Swaps in a minibinder against a ribonuclease P protein

The target, the ribonuclease P protein component from Candidatus Collierbacteria: MLSKANRLSLKTDRFRIESEGGTLSSSFFTFLIAPRADISSPIRLTVLVSKKFLVKSSDRHQLKRRLTEILRLNLSKLPGGIDVILIPKRSLLGATTDQILADLIKILNTH

The starting binder, 78 residues long: HYISAAQLFVLLNWAAKGRRPTALRAVPGFGADYLSDEELRRAARDAEFDGPEYRPAFEALLEVAEEARRERRRREQQ

Here is the predicted structure of the unmutated complex.
Amino acid sequence: MLSKANRLSLKTDRFRIESEGGTLSSSFFTFLIAPRADISSPIRLTVLVSKKFLVKSSDRHQLKRRLTEILRLNLSKLPGGIDVILIPKRSLLGATTDQILADLIKILNTH
Amino acid sequence: HYISAAQLFVLLNWAAKGRRPTALRAVPGFGADYLSDEELRRAARDAEFDGPEYRPAFEALLEVAEEARRERRRREQQ
Repeated sequence: MLSKANRLSLKTDRFRIESEGGTLSSSFFTFLIAPRADISSPIRLTVLVSKKFLVKSSDRHQLKRRLTEILRLNLSKLPGGIDVILIPKRSLLGATTDQILADLIKILNTH
Repeated sequence: HYISAAQLFVLLNWAAKGRRPTALRAVPGFGADYLSDEELRRAARDAEFDGPEYRPAFEALLEVAEEARRERRRREQQ
């Protein structure tokens, strides 16, 4: 589970991110990205897995937990000052943890 | 000094939407005012944001970055 400081709430933040931010695509994700109001603040993240993507709630929760754990373990590699909603693509199904992490770093890493 | 592809995308998106006052705050917030125009061009090439569809947004970003550099220098002289 992400710490509260890095946790993004879809209930309160999704509209802002959709209106102020933009969409960026990688091999495994669609990213909705917006700046934080305080640019010096750490990254906030959440994973959105829709019913259209996985019909069973248990499967959605398990995928969200797996992706959230990958993000949690690698927070030090991620840039600050942004809010990110991660939306899995079909190509992610069957990917290894290393492949998923490499894809995330390509888009989100600061050098 | 660095900028991530995600941070650069945010700056380009705001420049394209004509949100100049917001972009002027975000450029120094991401440290992009320490990057030269050539460093920003390289970052855009590396992130594959260098196609013709990005050109107007990128030119707007360069103008904002130059203004942010001038403002930083002005403050440092005081």

The site combined the target's strand residues Gly22 to Leu24 and Ile33 to Pro35, the loops bearing Ile39 and Pro79 to Gly81, and the C-terminal stretch around Ile107. The binder met it mainly with its first helix. Nothing here was made or assayed, so all structures and outcomes are predictions.

Round 1 tried V10W, which underperformed the starting design in silico by a wide margin. Val10, in the binder's first helix, had rested against the target's Pro35. With tryptophan there, no reliable pose emerged, suggesting too little room for a large indole ring.

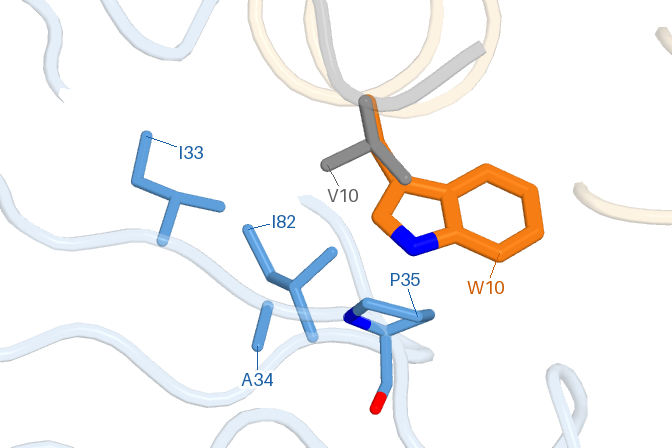
V10W beside the target's Ile33, Ala34, Pro35 and Ile82, with the old side chain gray, the new one orange and the target blue. The close-ups each come from a single predicted structure, whose polar contacts are dashed; the text follows the consensus of the predictions, so the two can differ.

In round 2, S4Y/A6V/N13K/F30V had a strongly negative predicted effect. Ser4 had lain against the target's Pro79 and Thr110, and Phe30 against its Ile39 and Gly81, while Ala6 and Asn13 hydrogen-bonded to the backbone of its Ile107 and Gly21, respectively. The variant could not be placed with confidence, and no single swap could be blamed.

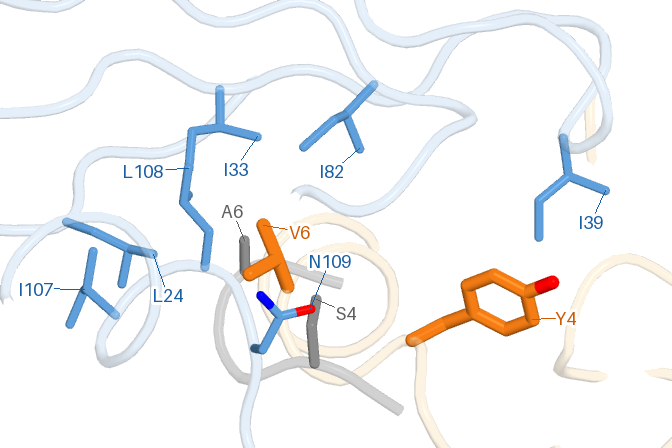
A6V and S4Y with target residues including Leu24, Ile33, Ile107 and Asn109.

A5H, in round 3, underperformed in silico. Ala5 had packed against the target's Ile107 from the start of the first helix, and histidine left the pose uncertain. A bulky, polar ring may suit that aliphatic neighbor poorly.

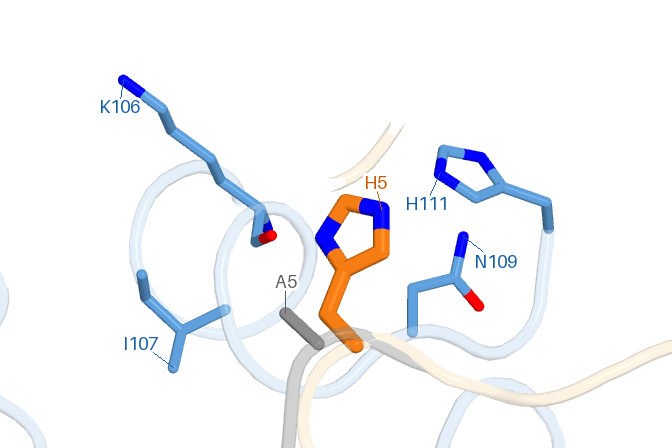
A5H near the target's Lys106, Ile107, Asn109 and His111.

Round 4 combined Y2N/A6D/F9Y/F49Y, and the predicted effect was sharply negative. Tyr2 had touched the target's His111, Ala6 its Ile107, Phe9 its Gly22 to Leu24, and Phe49 its Leu24. No dependable pose remained. Bringing a carboxylate and two hydroxyls to largely nonpolar surfaces could have been costly, since burial strips such groups of water.

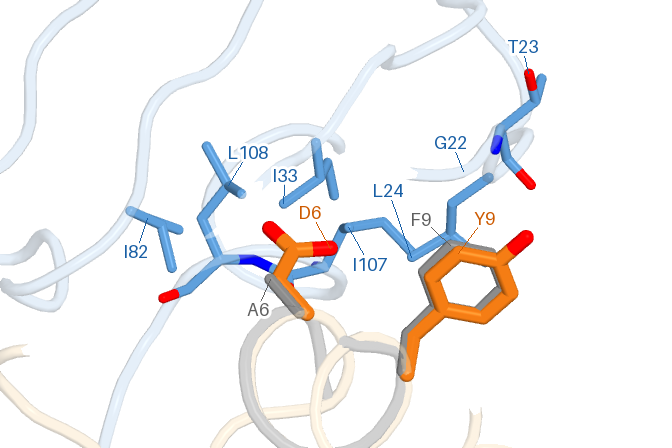
F9Y and A6D laid onto the earlier pose, with target residues including Leu24, Ile33 and Ile107.

With R25E/P28Q, round 5 greatly outperformed the starting design in silico and became the running best. Neither second-helix position had held a steady target contact. Afterwards Glu25 only grazed the target's Ile39, Gln28 still had no steady partner, and the binder's Pro21 gained packing on the target's Pro35. These contacts hardly explain so large a gain. Removing a proline may have steadied the helix, or the charge reversal may have helped.

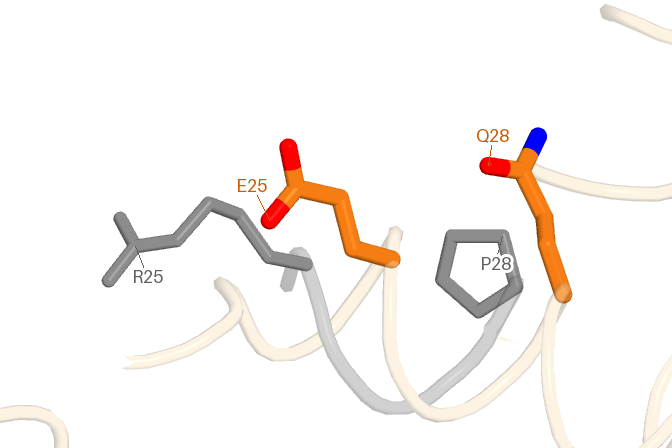
R25E and P28Q, with no target residue close enough to draw.

Round 6, Y2S/R19V, was neutral in silico and was not kept. Tyr2's packing on the target's His111 dwindled to a light touch on Thr110 and His111, while the binder's Val19 brushed the target's Glu20, where arginine had made no steady contact. The N-terminal ring appeared dispensable, unless the loop swaps offset each other.

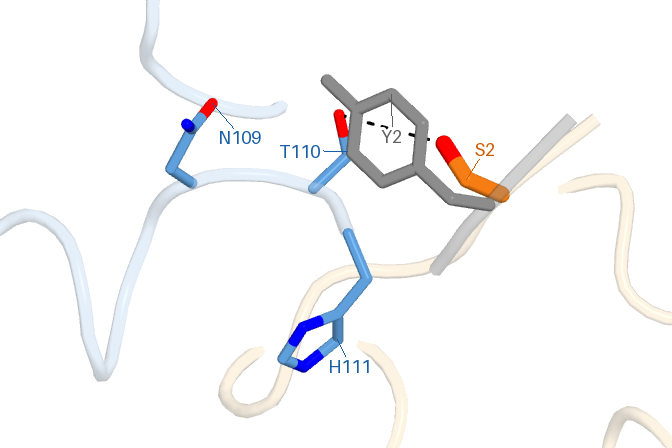
Y2S beside the target's Asn109, Thr110 and His111.

For A5D/F9D/K17R/E25S in round 7, the predicted effect was heavily negative. Ala5 had packed and hydrogen-bonded with the target's Ile107, Phe9 had covered its Gly22 to Leu24, Lys17 had leaned on its Glu20, and Glu25 had skimmed its Ile39. The variant had no trustworthy pose. Charged aspartates facing hydrophobic patches were plausible causes, though neither was tried alone.

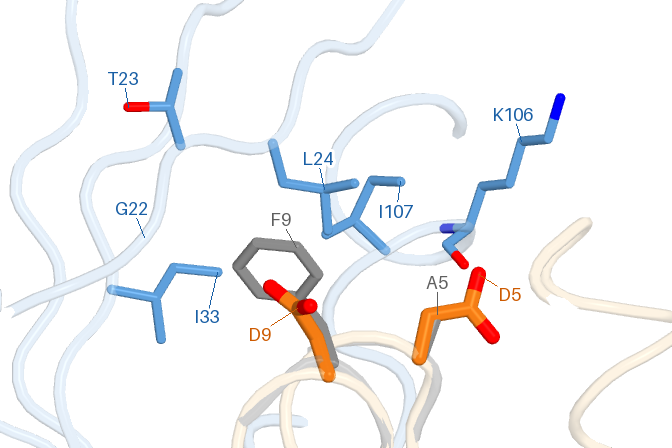
F9D and A5D laid onto the earlier pose, with target residues including Gly22, Leu24 and Ile107.

Round 8 made the single swap F9S, which badly underperformed the running best in silico. Where the ring had spread over the target's Gly22, Thr23 and Leu24, serine scarcely reached the last two. The binder's Ser4 also left the target's Pro79, and Gln7 lost its hydrogen bond to the target's Gly80 backbone. The broad nonpolar ring apparently helped seat the whole helix.

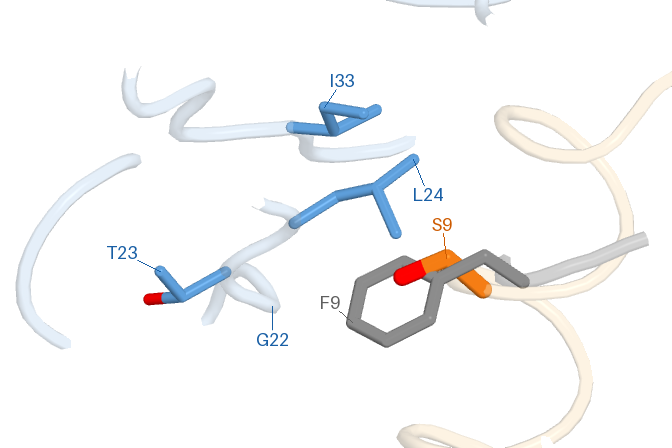
F9S against the target's Gly22, Thr23, Leu24 and Ile33.

The predicted effect of round 9, A26L/F30H, was negative. In the second helix, Leu26 packed on the target's Pro35 and Ile39, where alanine had only skirted Ile39, and the binder's Pro21 reached Ile39 too. His30, however, kept only Gly81 of the target's Ile39, Gly81 and Ile82, and the binder's Ser4 and Gln7 lost the same contacts as in round 8. Either the more polar ring or the added bulk might have shifted the binder.

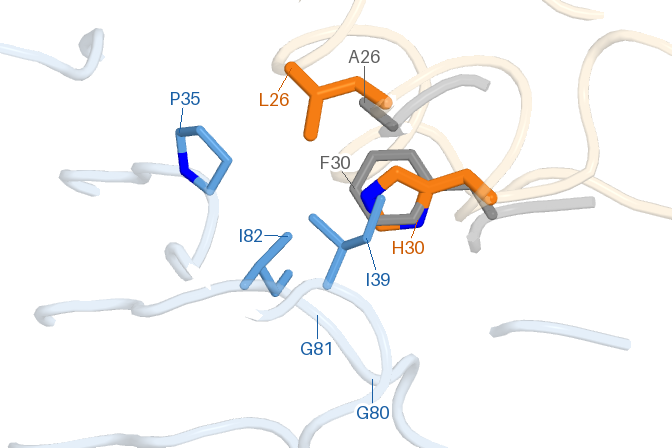
F30H and A26L with target residues including Pro35, Ile39, Gly81 and Ile82.

Round 10 tested A15L, and it underperformed severely in silico. This first-helix position had no steady target contact before or after. Yet the binder's Ala5 lost its packing and hydrogen bond with the target's Ile107, and its Pro21 left Pro35, while its Ser4, Ala6 and Val10 picked up the target's Asn109, Leu108 and Ala34, respectively. The larger side chain seemed to act indirectly, altering how the helix sat in this design.

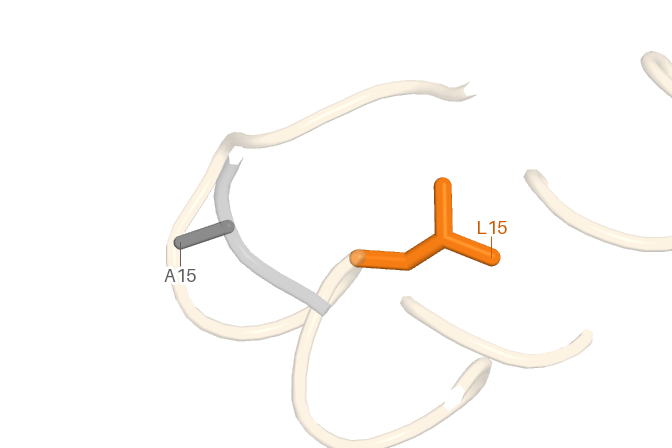
A15L with the old binder laid onto the new pose and no target residue close enough to draw.

W14L followed in round 11 and had a positive predicted effect, making it the running best. Leucine packed on the target's Pro35 from the first helix, as tryptophan had, and the binder's Ala26 now settled against the target's Ile39. A smaller hydrophobic side chain may have preserved the contact while letting the second helix approach.

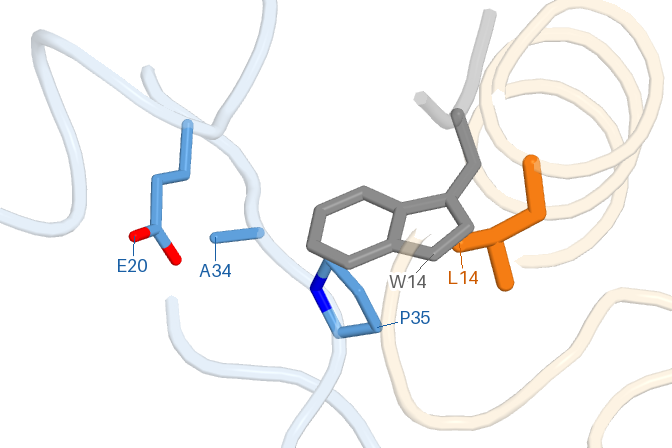
W14L near the target's Glu20, Ala34 and Pro35.

Round 12's L14F/F30L underperformed by a long way in silico. Phe14 still met the target's Pro35, but Leu30 held only its Ile39 and gave up Gly81. The binder's Ala26 left Ile39 and its Ala5 lost the backbone bond to Ile107, although its Arg19 gained a bond to the target's Glu20 backbone. Restoring a ring at position 14 may have undone the previous gain, and leucine may have covered the glycine loop poorly.

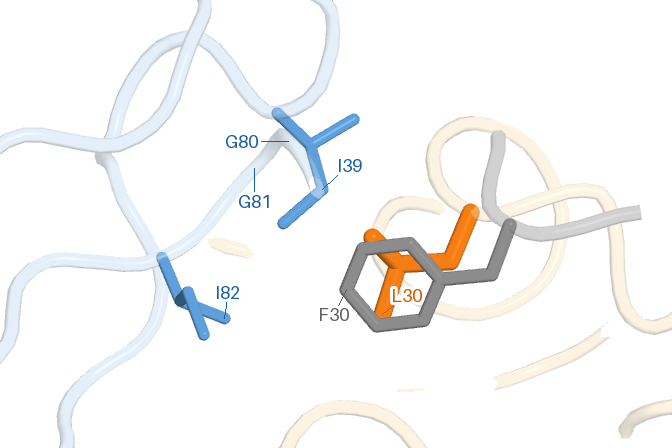
F30L beside the target's Ile39, Gly80, Gly81 and Ile82.

In round 13, Q77R left the prediction essentially unchanged and was dropped. Neither residue made steady target contact from the end of the binder's fourth helix, so the extra charge probably faced solvent.

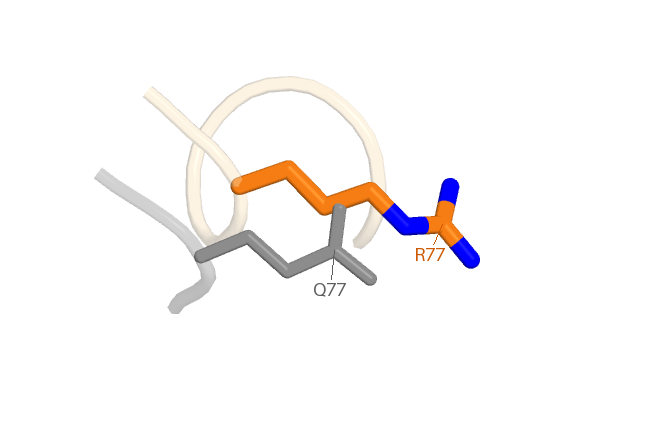
Q77R, with no target residue near enough to show.

Round 14 brought A5P/A15L/T22S/E48G, which outperformed the running best in silico and replaced it. Pro5 kept the packing on the target's Ile107 but lost alanine's backbone hydrogen bond, consistent with proline's lack of an amide hydrogen. Proline is compact, nonpolar and often well tolerated where a helix begins. The other three positions remained without steady target contacts. The binder's Lys17 gained a bond to the target's Gly21 backbone, while its Pro21 left Pro35. No one swap could be credited, but Leu15, so costly alone, was accommodated in this new context.

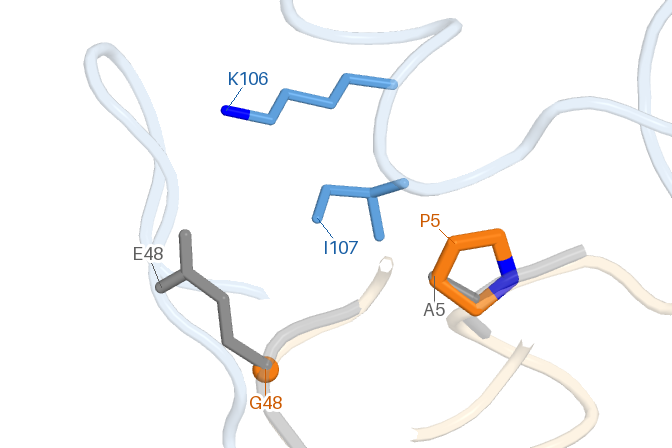
A5P and E48G, with the target's Lys106 and Ile107.

Round 15 introduced N13Y, with a strongly negative predicted effect. From the first helix, Asn13 had only lightly touched the target's Glu20 to Gly22. Tyrosine packed on Glu20, Gly21 and Pro35 and bonded to the Glu20 backbone, but the binder's Lys17 lost its bond to Gly21. Despite the added contacts, the ring may have crowded out a more useful interaction.

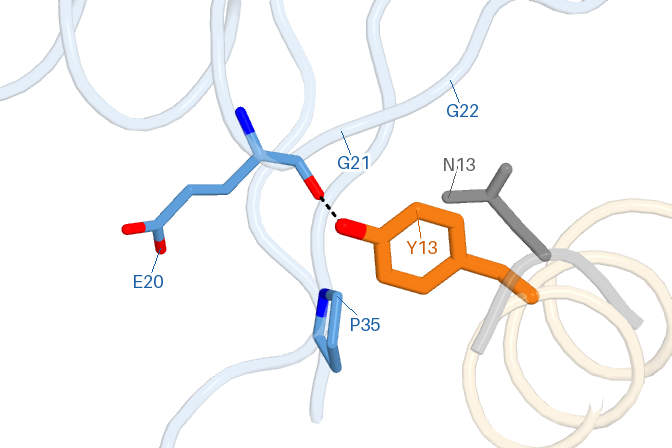
N13Y among the target's Glu20, Gly21, Gly22 and Pro35.

F49L, in round 16, performed about level with the running best in silico and was not carried forward. The binder's loop residue went from packing on the target's Leu24 to merely brushing it, suggesting that this contact contributed little.

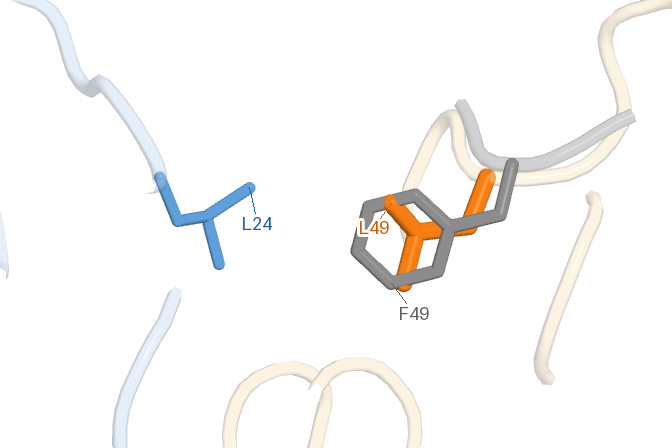
F49L next to the target's Leu24.

In round 17, Q7T/F9V greatly underperformed in silico. The shorter Thr7 lost glutamine's bond to the target's Gly80 backbone and hardly reached Pro79. Val9 packed on the target's Leu24 and Ile33 but abandoned Gly22 and Thr23. The binder's Ala6 and Asn13 made new contacts, while its Ser4, Lys17 and Ala26 lost theirs with the target's Pro79, Gly21 and Ile39, respectively. Reduced reach was a likely cause, perhaps compounded by two β-branched residues, which helices disfavor.

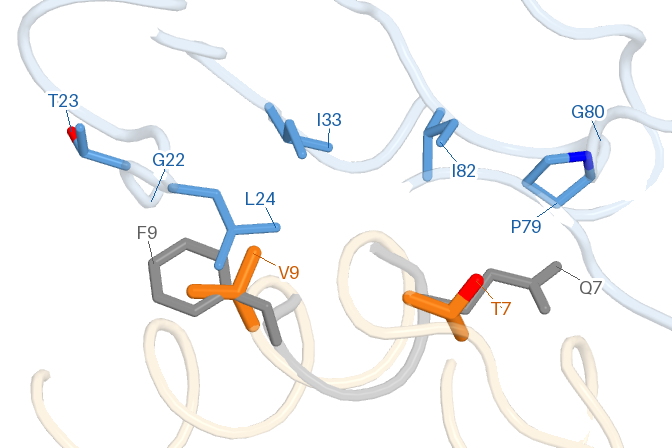
F9V and Q7T with target residues including Gly22, Leu24, Ile33, Pro79 and Gly80.

The overall best was the round 14 design, carrying A5P/W14L/A15L/T22S/R25E/P28Q/E48G. It far outperformed the start in silico, with a confidently predicted interface.

Its sequence: HYISPAQLFVLLNLLAKGRRPSALEAVQGFGADYLSDEELRRAARDAGFDGPEYRPAFEALLEVAEEARRERRRREQQ

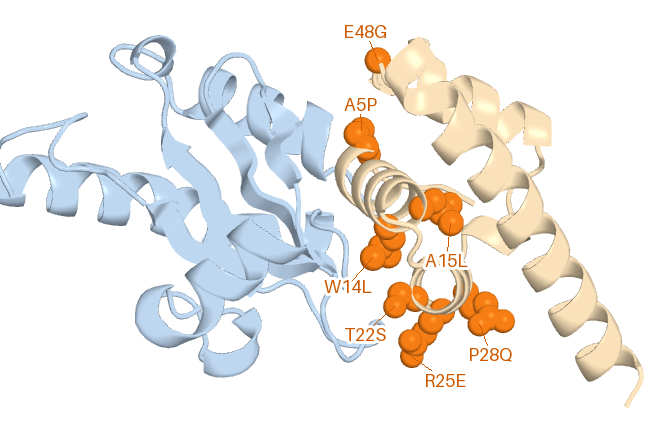
The final complex, with the target pale blue, the binder pale orange and the side chains that differ from the start as orange spheres.

Against this target, the predictions favor a first helix with closely sized hydrophobic side chains: phenylalanine at binder position 9 over the target's Gly22 to Leu24, valine at 10 and leucine at 14 against its Pro35, and compact residues at 5 and 6 beside its Ile107. The preferred design also used the long, polar Gln7 and Lys17 to reach the target's backbone at Gly80 and at Ser19 to Gly21. Its second helix carried Glu25 and Gln28, favored as a pair, and set Ala26 and Phe30 against the target's Ile39. Every variant replacing Phe30 underperformed, though always alongside other swaps. Binder positions 2, 19, 49 and 77 looked more forgiving. The predictions argue against large rings at binder positions 5, 10, 13 and 14, against shrinking Phe9 and, less certainly, against aspartates facing the target's nonpolar patches.